# A strand, a helix and an acidic corner: a minibinder for a Roadblock/LAMTOR2 domain protein

Let me start with the chemical problem. Our target is a Roadblock/LAMTOR2 domain-containing protein from *Cafeteria roenbergensis*, and the site mixes three kinds of surface. One is a helix with small and greasy residues, A44, F45, V48, A52 and A55, interrupted by R51. Next to it runs a strand, S66 to R71, whose backbone can pair with a partner. At one end sits an acidic corner: D60, E62 and D63. A binder has to satisfy all three at once.

Target: MSAIEETLQRIQDSTDAFCIMDKDGNVLRHKNLTEAQALTVASAFFSVTHRAMHAVRDMDPEDSLSFVRIRMKTMEVIAAPGPNFLVLALQSWTPHSWAAMK

Our 89-residue minibinder answers with a strand of its own, residues 13 to 19, and a long third helix.

Starting design: MSEAEKILFENGYIIYVEFKKKYLEITGPKPGEEPLSEDEMIDEIEKENKGKIKFSKKEREIIKKLIKEAKKAILKLIEEFILKELEKQ

Predicted complex (target, then binder):
Amino acid sequence: MSAIEETLQRIQDSTDAFCIMDKDGNVLRHKNLTEAQALTVASAFFSVTHRAMHAVRDMDPEDSLSFVRIRMKTMEVIAAPGPNFLVLALQSWTPHSWAAMK
Amino acid sequence: MSEAEKILFENGYIIYVEFKKKYLEITGPKPGEEPLSEDEMIDEIEKENKGKIKFSKKEREIIKKLIKEAKKAILKLIEEFILKELEKQ
């Protein structure tokens, strides 16, 4: 099993839902998402992640993006670029208060 | 205001951008509070960092585009995962 496959397995084991896409934004794998949901989430967060990568580069060309995390009251999405793929992990949660999310 | 926008307003959101050398936390409006413009959200970052972070006009435009793109993605999530679930009930 390649290092990529090991990484994918750990993500699959630890999240409610995920989507993996290639560098061009094509969905390679998804779990606990319909195909339509996976395509919607993938296209939206591919754009967010690439926008974030450009922002990091423009602020400090010697830095790089590790991840983008978006949290709401009941769920969060983490988008992490890899060398040849992009991973989206979706989790649901209920925080006690807004301060806890900060 | 669309139904998805109402849910976003009532839930609030936070965007975290993790770099190897630094970290940006972009806080949207708190649940039930007045909506913040992208410029206001960026002003809060500068204010909370007591001048250690000051964004140029070019950097502000870049961050505003990121915030706008993130909000679009959040609204699509709300439509796909929250509103569709409510329609089943």
């Amino acid at each position: 099993m390649s290092a990529i496959e090991e990484t994918l397995q750990r993500i699959q084991d630890s999240t409610d839902a995920f989507c993996i896409m290639d560098k061009d934004g094509n969905v390679l794998r998804h779990k606990n998402l319909t195909e339509a949901q996976a395509l919607t989430v993938a296209s939206a967060f591919f754009s967010v992640t690439h926008r974030a990568m450009h922002a990091v580069r423009d602020m400090d060309p010697e830095d790089s993006l590790s991840f983008v995390r978006i949290r709401m009251k009941t769920m969060e999405v983490i988008a992490a670029p890899g060398p040849n793929f992009l991973v989206l992990a979706l989790q649901s949660w209920t925080p006690h208060s807004w301060a806890a999310m900060k | 205001m669309s139904e998805a926008e109402k849910i976003l307003f009532e839930n609030g959101y936070i965007i975290y951008v993790e770099f190897k050398k630094k970290y940006l936390e972009i806080t949207g409006p708190k649940p039930g509070e007045e909506p913040l413009s992208e410029d206001e959200m960026i002003d809060e970052i500068e204010k909370e960092n007591k001048g250690k972070i000051k964004f140029s006009k070019k950097e502000r435009e870049i961050i505003k585009k990121l915030i706008k793109e993130a909000k679009k993605a959040i609204l699509k999530l709300i439509e796909e995962f929250i509103l569709k679930e409510l329609e089943k009930q």

Every structure and every binding outcome here was calculated by a structure prediction model; nothing was measured. Each variant is compared with the working design, the best so far.

## The first strand and the long helix

The first variant carries Y13Q and L77A. On the strand, binder Y13 only grazes target R71, M72 and W98. On the long helix, binder L77 nestles against target F45, M75 and V77. Binding is what we examine for Y13Q plus L77A, and the predicted result is a large loss relative to the working design, which stays as it was. The model offers no dependable pose, so there are no new contacts to read. Alanine's much smaller nonpolar side chain may be part of the reason, but the two edits can't be separated.

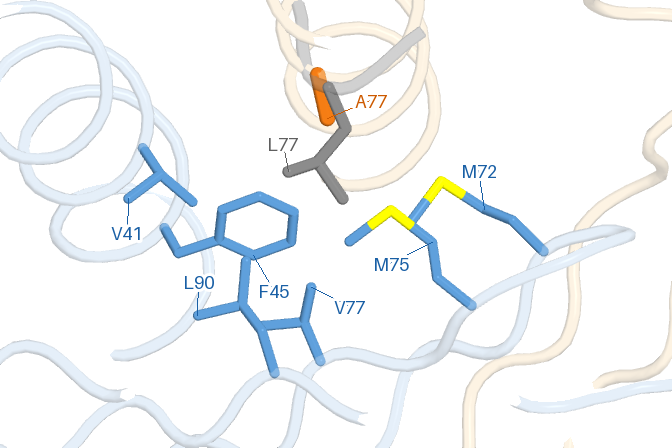
Close-up of L77A, with the old side chain in gray, the new one in orange and target residues V41, F45, M72, M75, V77 and L90 in blue. In every panel, a dashed line is a polar contact in that particular model; the description keeps to bonds found in a majority of the models.

Next come E18V and A70S. Binder E18 pairs backbone to backbone with target S66 and F67 and rests its side chain on both. Binder A70, on the helix, has only faint contact with target V48 and I70. When introduced into this binder, E18V with A70S is predicted to improve binding plainly, so V18 and S70 join the working design. V18 keeps the backbone pairing and still leans on F67, while S70 touches no more than A70 did. Elsewhere, binder N11 gains a hydrogen bond to the backbone of target T74. A likely reason is that nonpolar valine suits F67 better than a charged glutamate does.

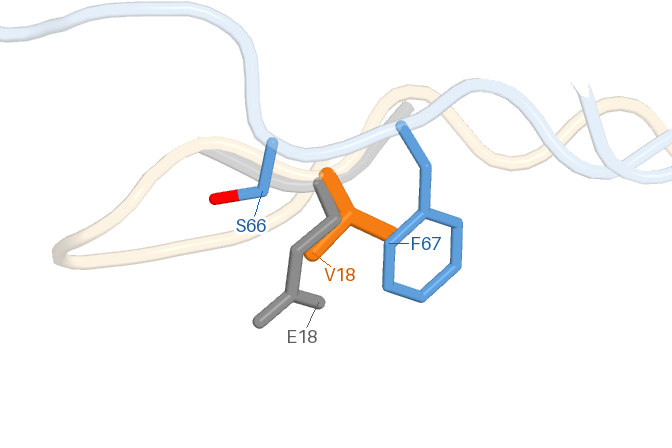
Close-up of E18V, with target residues S66 and F67.

Now N11W and F19L. Binder N11 lies against target M72 and K73, and its side chain hydrogen-bonds to T74 and to the backbones of K73 and T74. Binder F19 covers target V56, M59 and D63. Here's what the pair does in the model: it keeps affinity about unchanged, and the working design stands. W11 loses the hydrogen bonds but reaches M75 as well as M72 and K73. L19 keeps V56 and D63 and lets go of M59. Perhaps the tryptophan's extra nonpolar surface makes up for the lost polar contacts.

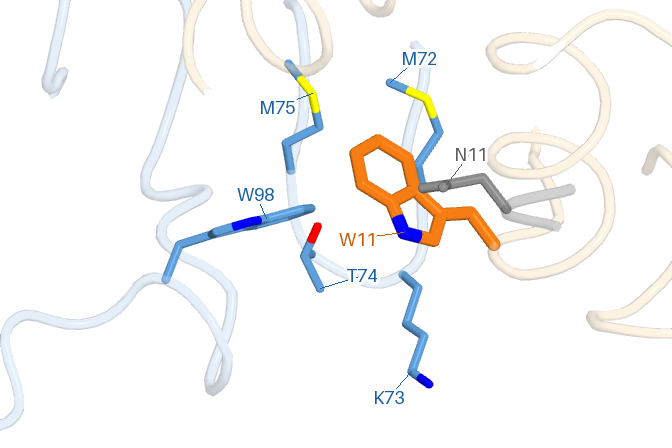
Close-up of N11W, with target residues M72, K73, T74, M75 and W98.

The next variant has I14P and G28T. Binder I14 pairs through its backbone with target R71, and its side chain meets W98, M101 and K102. Binder G28, on the second strand, lightly touches W98. Summary line: I14P plus G28T and predicted binding to the target. Direction: sharply downward. The working design is kept, and no trustworthy pose comes back. Proline is generally a poor guest in a paired strand, which may explain much of this, though G28T could contribute.

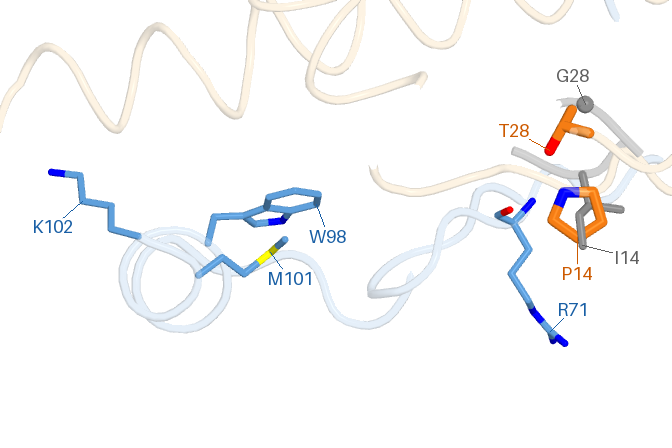
Close-up of I14P and G28T, with target residues R71, W98, M101 and K102.

Then T27K and S70A. Binder T27 sits against target W98; S70 still has only its faint contact with V48 and I70. The way I see it, this variant is a predicted non-event for binding, and it isn't adopted. K27 finds no lasting partner, A70 touches what S70 did, and binder I14 even loses its side-chain contacts with W98, M101 and K102. Since V18 is still present here, the earlier gain probably owes little to S70, although T27K clouds that reading.

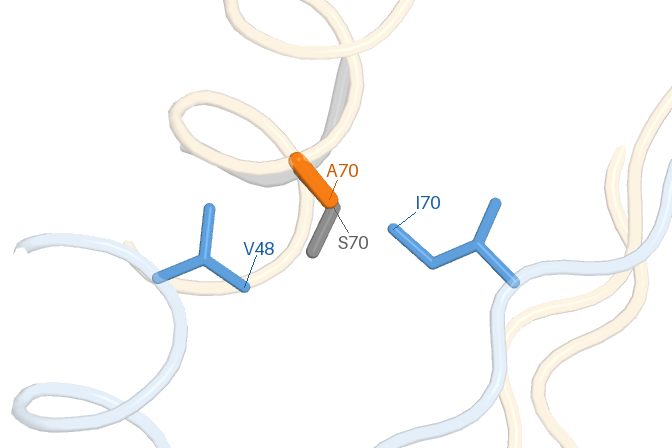
Close-up of S70A, with target residues V48 and I70.

Back to position 19, with F19K and S70D. Binder F19 covers target V56, M59 and D63, and S70 lies lightly near V48 and I70. We examine binding for this variant, and the predicted result is a large loss against the working design, which is retained. Again there is no reliable pose. Both edits bring a charge close to nonpolar target residues, a plausible cost at either position.

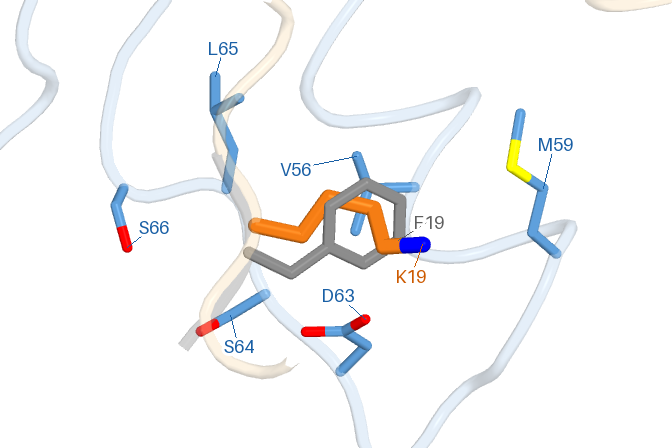
Close-up of F19K, with target residues V56, M59, D63, S64, L65 and S66.

The same position returns with I14L and F19Q. Binder I14 has its backbone pairing with target R71 and its side chain on W98, M101 and K102; F19 is as before. When introduced into this binder, the pair is predicted to have about no effect on binding, and it goes no further. L14 keeps the backbone pairing but drops the side-chain contacts. Q19 stays on V56 and forms a hydrogen bond to D63. That polar contact may offset some of the lost nonpolar cover.

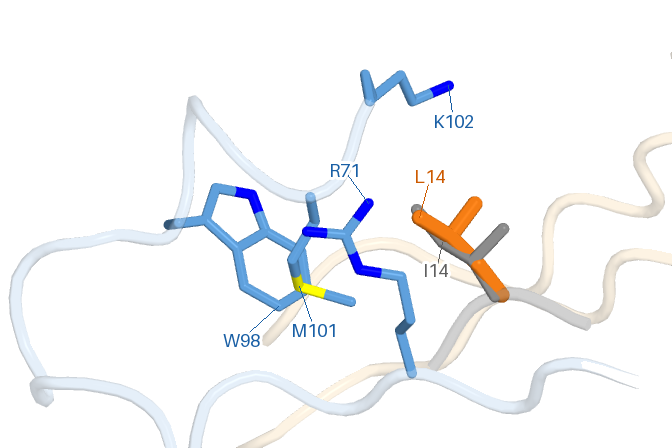
Close-up of I14L, with target residues R71, W98, M101 and K102.

## The loop at the acidic corner, and out along the strand

K20I and K22N come next. Binder K20, in the loop, uses its backbone to hydrogen-bond with target D63 and to pair with S64. Binder K22 is only loosely near D60 and D63. Here's what these edits do in the prediction: they lower affinity, and by a lot. The working design is unchanged, and the pose is too uncertain to read. Isoleucine places a greasy side chain in polar surroundings, and K22N removes a positive charge near acidic residues; either could matter.

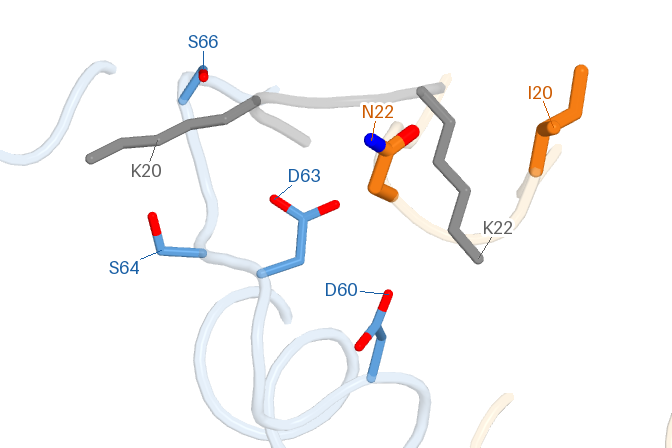
Close-up of K22N and K20I, with the variant laid onto the earlier design's pose and target residues D60, D63, S64 and S66.

Now N11D and F81L. Binder N11 has its contacts with target M72, K73 and T74, and binder F81, far along the helix, fills in against L33, Q37, V41 and L90. Summary line: N11D plus F81L and predicted binding. Direction: essentially none, so neither is carried forward. D11 still hydrogen-bonds to T74 and its backbone. L81 loses L90, which binder L77 picks up. Each replacement keeps the broad character of the original, polar at 11 and nonpolar at 81, which may be why little changes.

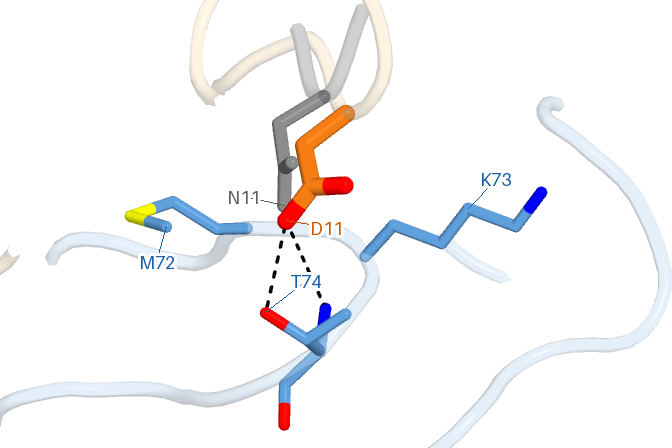
Close-up of N11D, with target residues M72, K73 and T74.

The next variant is Y13H with I82S. Binder Y13 grazes target R71, M72 and W98, and I82 just reaches T74. The way I see it, this is a predicted loss for binding, a plain one, and the working design stays. H13 keeps only a slight touch on R71, S82 has no steady contact, and N11 gives up its packing against M72 and K73. Such faint contacts don't really explain the drop.

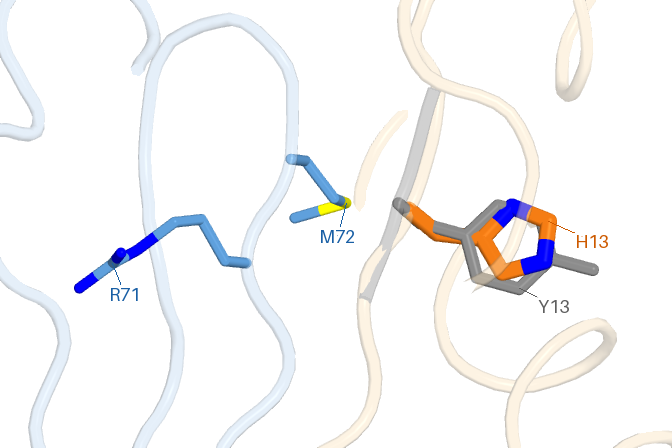
Close-up of Y13H, with target residues R71 and M72.

I15M and V18A follow. Binder I15 rests on target I70; V18 pairs with S66 and F67 and leans on F67. Binding is what we examine, and the predicted result is a plain loss relative to the working design, which is kept. M15 reaches V68 as well as I70, and A18 keeps both its pairing and some contact with F67. Alanine simply offers less nonpolar surface than valine, a possible reason, though I15M came along too.

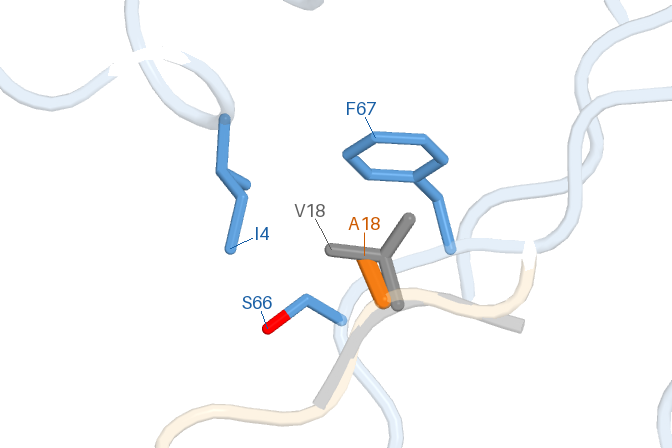
Close-up of V18A, with target residues I4, S66 and F67.

Then L8W and I82K. Binder L8 has no steady target contact, and I82 only skims T74. When introduced into this binder, these edits are predicted to leave binding about where it was, and they are set aside. Neither new side chain finds a steady partner. With so little contact at either position to begin with, there was probably little to lose.

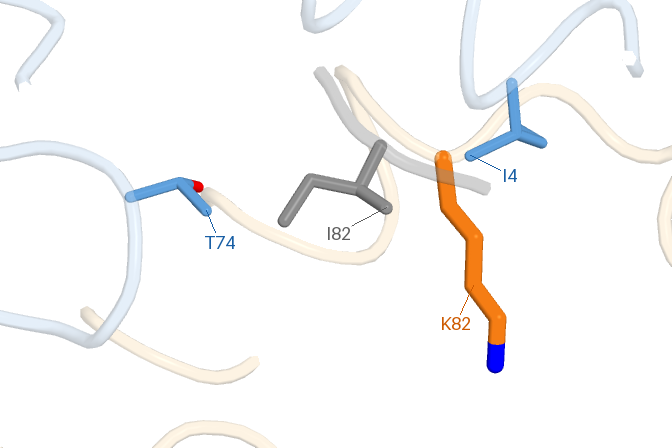
Close-up of I82K, with target residues I4 and T74.

## Along the long helix

A73V and E80P both sit on the third helix. Binder A73 fits against target A44 and F45, and E80 lies against Q37 and T40. Here's what the pair does, as modelled: it lowers affinity plainly, and the working design remains. V73 adds contact with V48, but P80 loses both of its partners. Proline tends to disrupt helices, so E80P is a reasonable suspect, not a proven one.

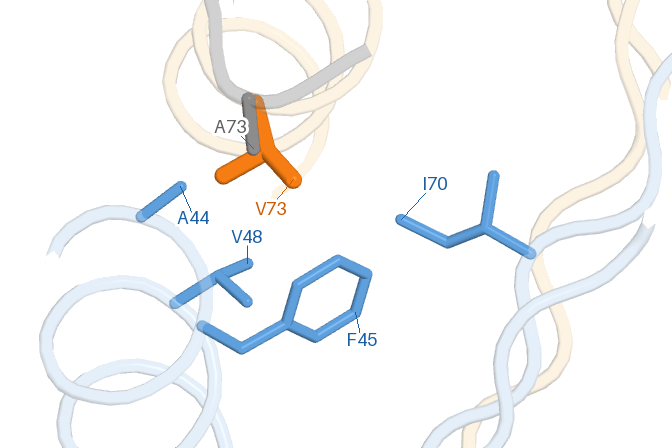
Close-up of A73V, with target residues A44, F45, V48 and I70.

Position 80 appears again with G28M and E80Y. Binder G28 lightly touches target W98, and E80 rests on Q37 and T40. Summary line: G28M plus E80Y and predicted binding. Direction: downward, by a wide margin. Nothing is carried forward. M28 has no steady contact, Y80 keeps only T40, and N11 loses some of its contacts. These changes look too small to account for so large a drop.

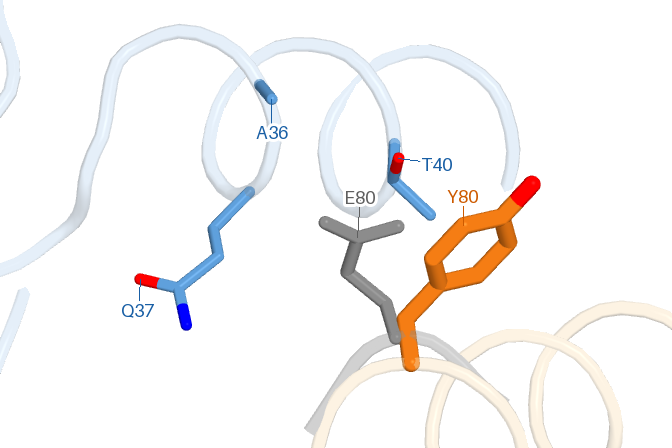
Close-up of E80Y, with target residues A36, Q37 and T40.

Next, Y16R and K22R. Binder Y16 pairs by backbone with target R69 and covers R69 and R71; K22 is loosely near D60 and D63. The way I see it, this is a non-event for predicted binding, and the working design stays. R16 keeps the backbone pairing even with its positive charge close to that of R69, and R22 lies lightly by M59 and D63. The preserved pairing may outweigh the repulsion.

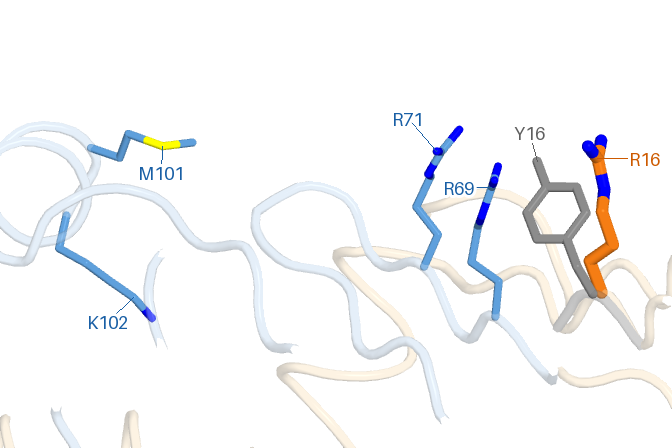
Close-up of Y16R, with target residues R69, R71, M101 and K102.

L66Y and I74W test size. Binder L66 packs against target R51 and A52, and I74 against I70 and M72. We examine binding, and the predicted result is a large loss against the working design, which is retained. Y66 actually gains A55, but W74 trades both its partners for V48. The bulkier aromatic rings may not fit this close contact, though we can't say which one costs more.

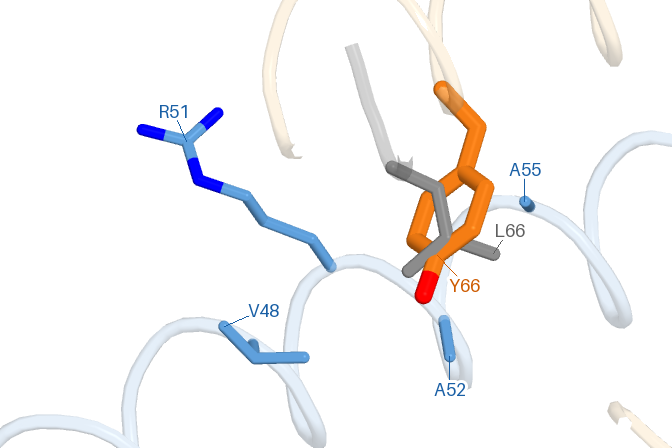
Close-up of L66Y, with target residues V48, R51, A52 and A55.

Now E59Q and L77Y. Binder E59 sits on target M59, and L77 on F45, M75 and V77. When introduced into this binder, the pair is predicted to have about no effect on binding, and it isn't adopted. Q59 has only light contact with D58 and M59. Y77 leaves F45 and V77 but meets M72, M75 and L90. Tyrosine's large aromatic surface may stand in for leucine here.

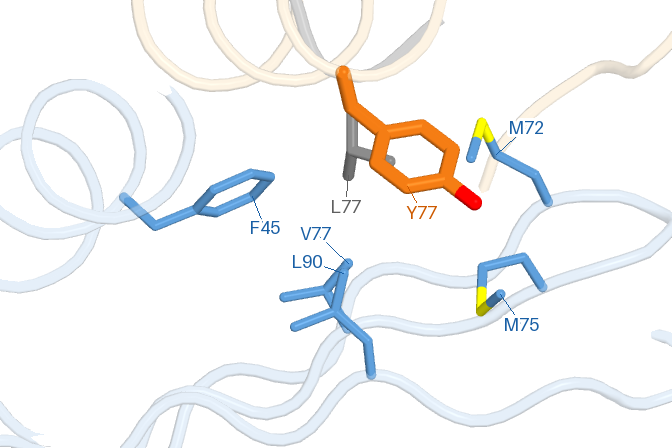
Close-up of L77Y, with target residues F45, M72, M75, V77 and L90.

## The acidic corner again

F19T and I63L come as a pair. Binder F19 covers target V56, M59 and D63, and I63, on the helix, also touches M59. Here's what they do in the model: they raise affinity plainly, so T19 and L63 enter the working design. T19 hydrogen-bonds to D63 and sits against V56, D63 and L65, while L63 stays on M59. Binder K21 also gains a salt bridge with D60. A small, polar threonine may suit this mixed spot, but I63L shares any credit.

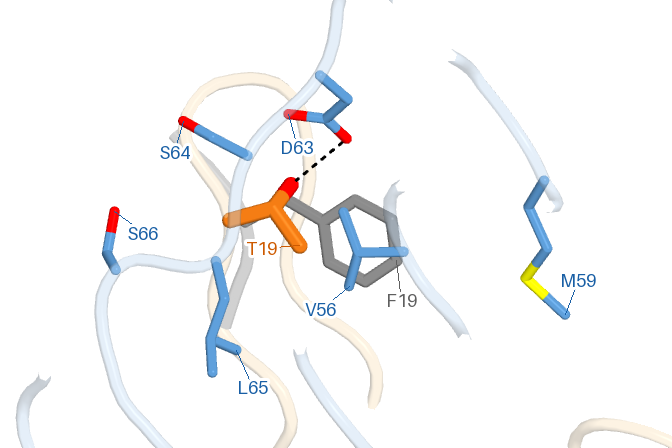
Close-up of F19T, with target residues V56, M59, D63, S64, L65 and S66.

And K20D with I74M. Binder K20 makes its backbone hydrogen bonds with target D63 and S64; I74 lies on I70 and M72. Summary line: K20D plus I74M and predicted binding. Direction: about none, and the working design stands. D20 keeps the backbone bonds and adds hydrogen bonds to S64 and S66, despite its negative charge near D63. M74 holds both of I74's partners. The new polar contacts may balance the repulsion.

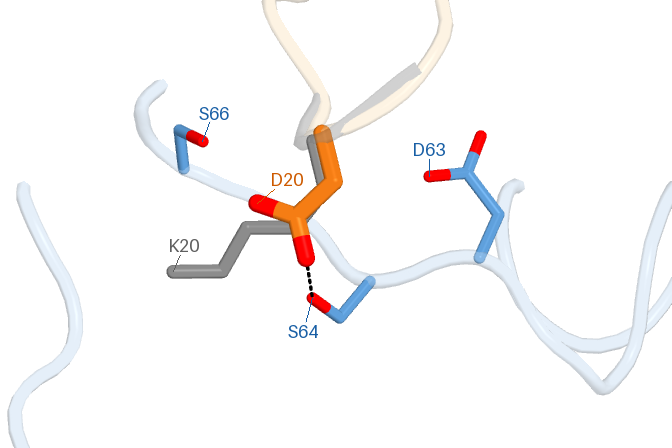
Close-up of K20D, with target residues D63, S64 and S66.

That makes the working design, with E18V, F19T, I63L and A70S, the best overall, predicted to bind far better than the start.

Final design: MSEAEKILFENGYIIYVVTKKKYLEITGPKPGEEPLSEDEMIDEIEKENKGKIKFSKKEREILKKLIKESKKAILKLIEEFILKELEKQ

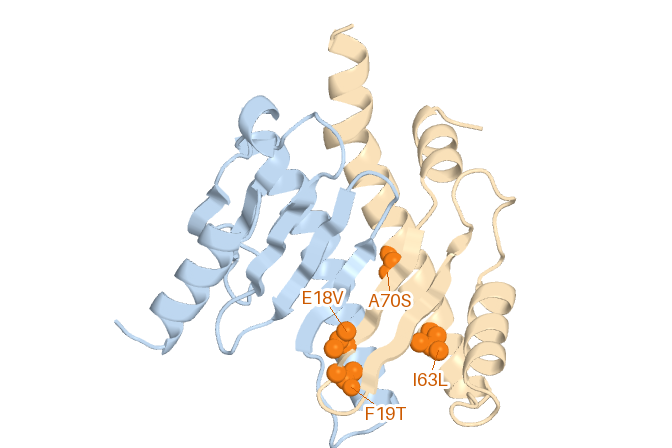
The whole final complex, with the target in pale blue, the binder in pale orange and the side chains that differ from the start as orange spheres.

## What this target wants from a binder

The predictions favor a strand that pairs with the target's S66 to R71, through binder residues 14, 16 and 18. Side chains at 14 and 16 can vary while that pairing holds, but proline at 14 is best avoided. Position 18 favors valine: glutamate and alanine both appear on the weaker side of their comparisons.

At position 19, by target V56 and D63, threonine appears in the best design, leucine and glutamine are tolerated, and lysine appears in a steep loss. In the neighboring loop, position 20 accepts aspartate, while isoleucine comes with a large loss. Keeping a positive charge at 22 looks prudent.

On the long helix, the predictions favor leucine at 66 and a fairly slim nonpolar side chain at 74, where methionine is tolerated. Position 77 seems to want bulk, since tyrosine passes and alanine doesn't. Glutamate at 80 is safer than proline or tyrosine, and glycine at 28 safer than threonine or methionine. Position 11 is forgiving: asparagine, aspartate and tryptophan come out about level.

Nearly all of this rests on paired edits, so treat each preference as a lead to test one residue at a time.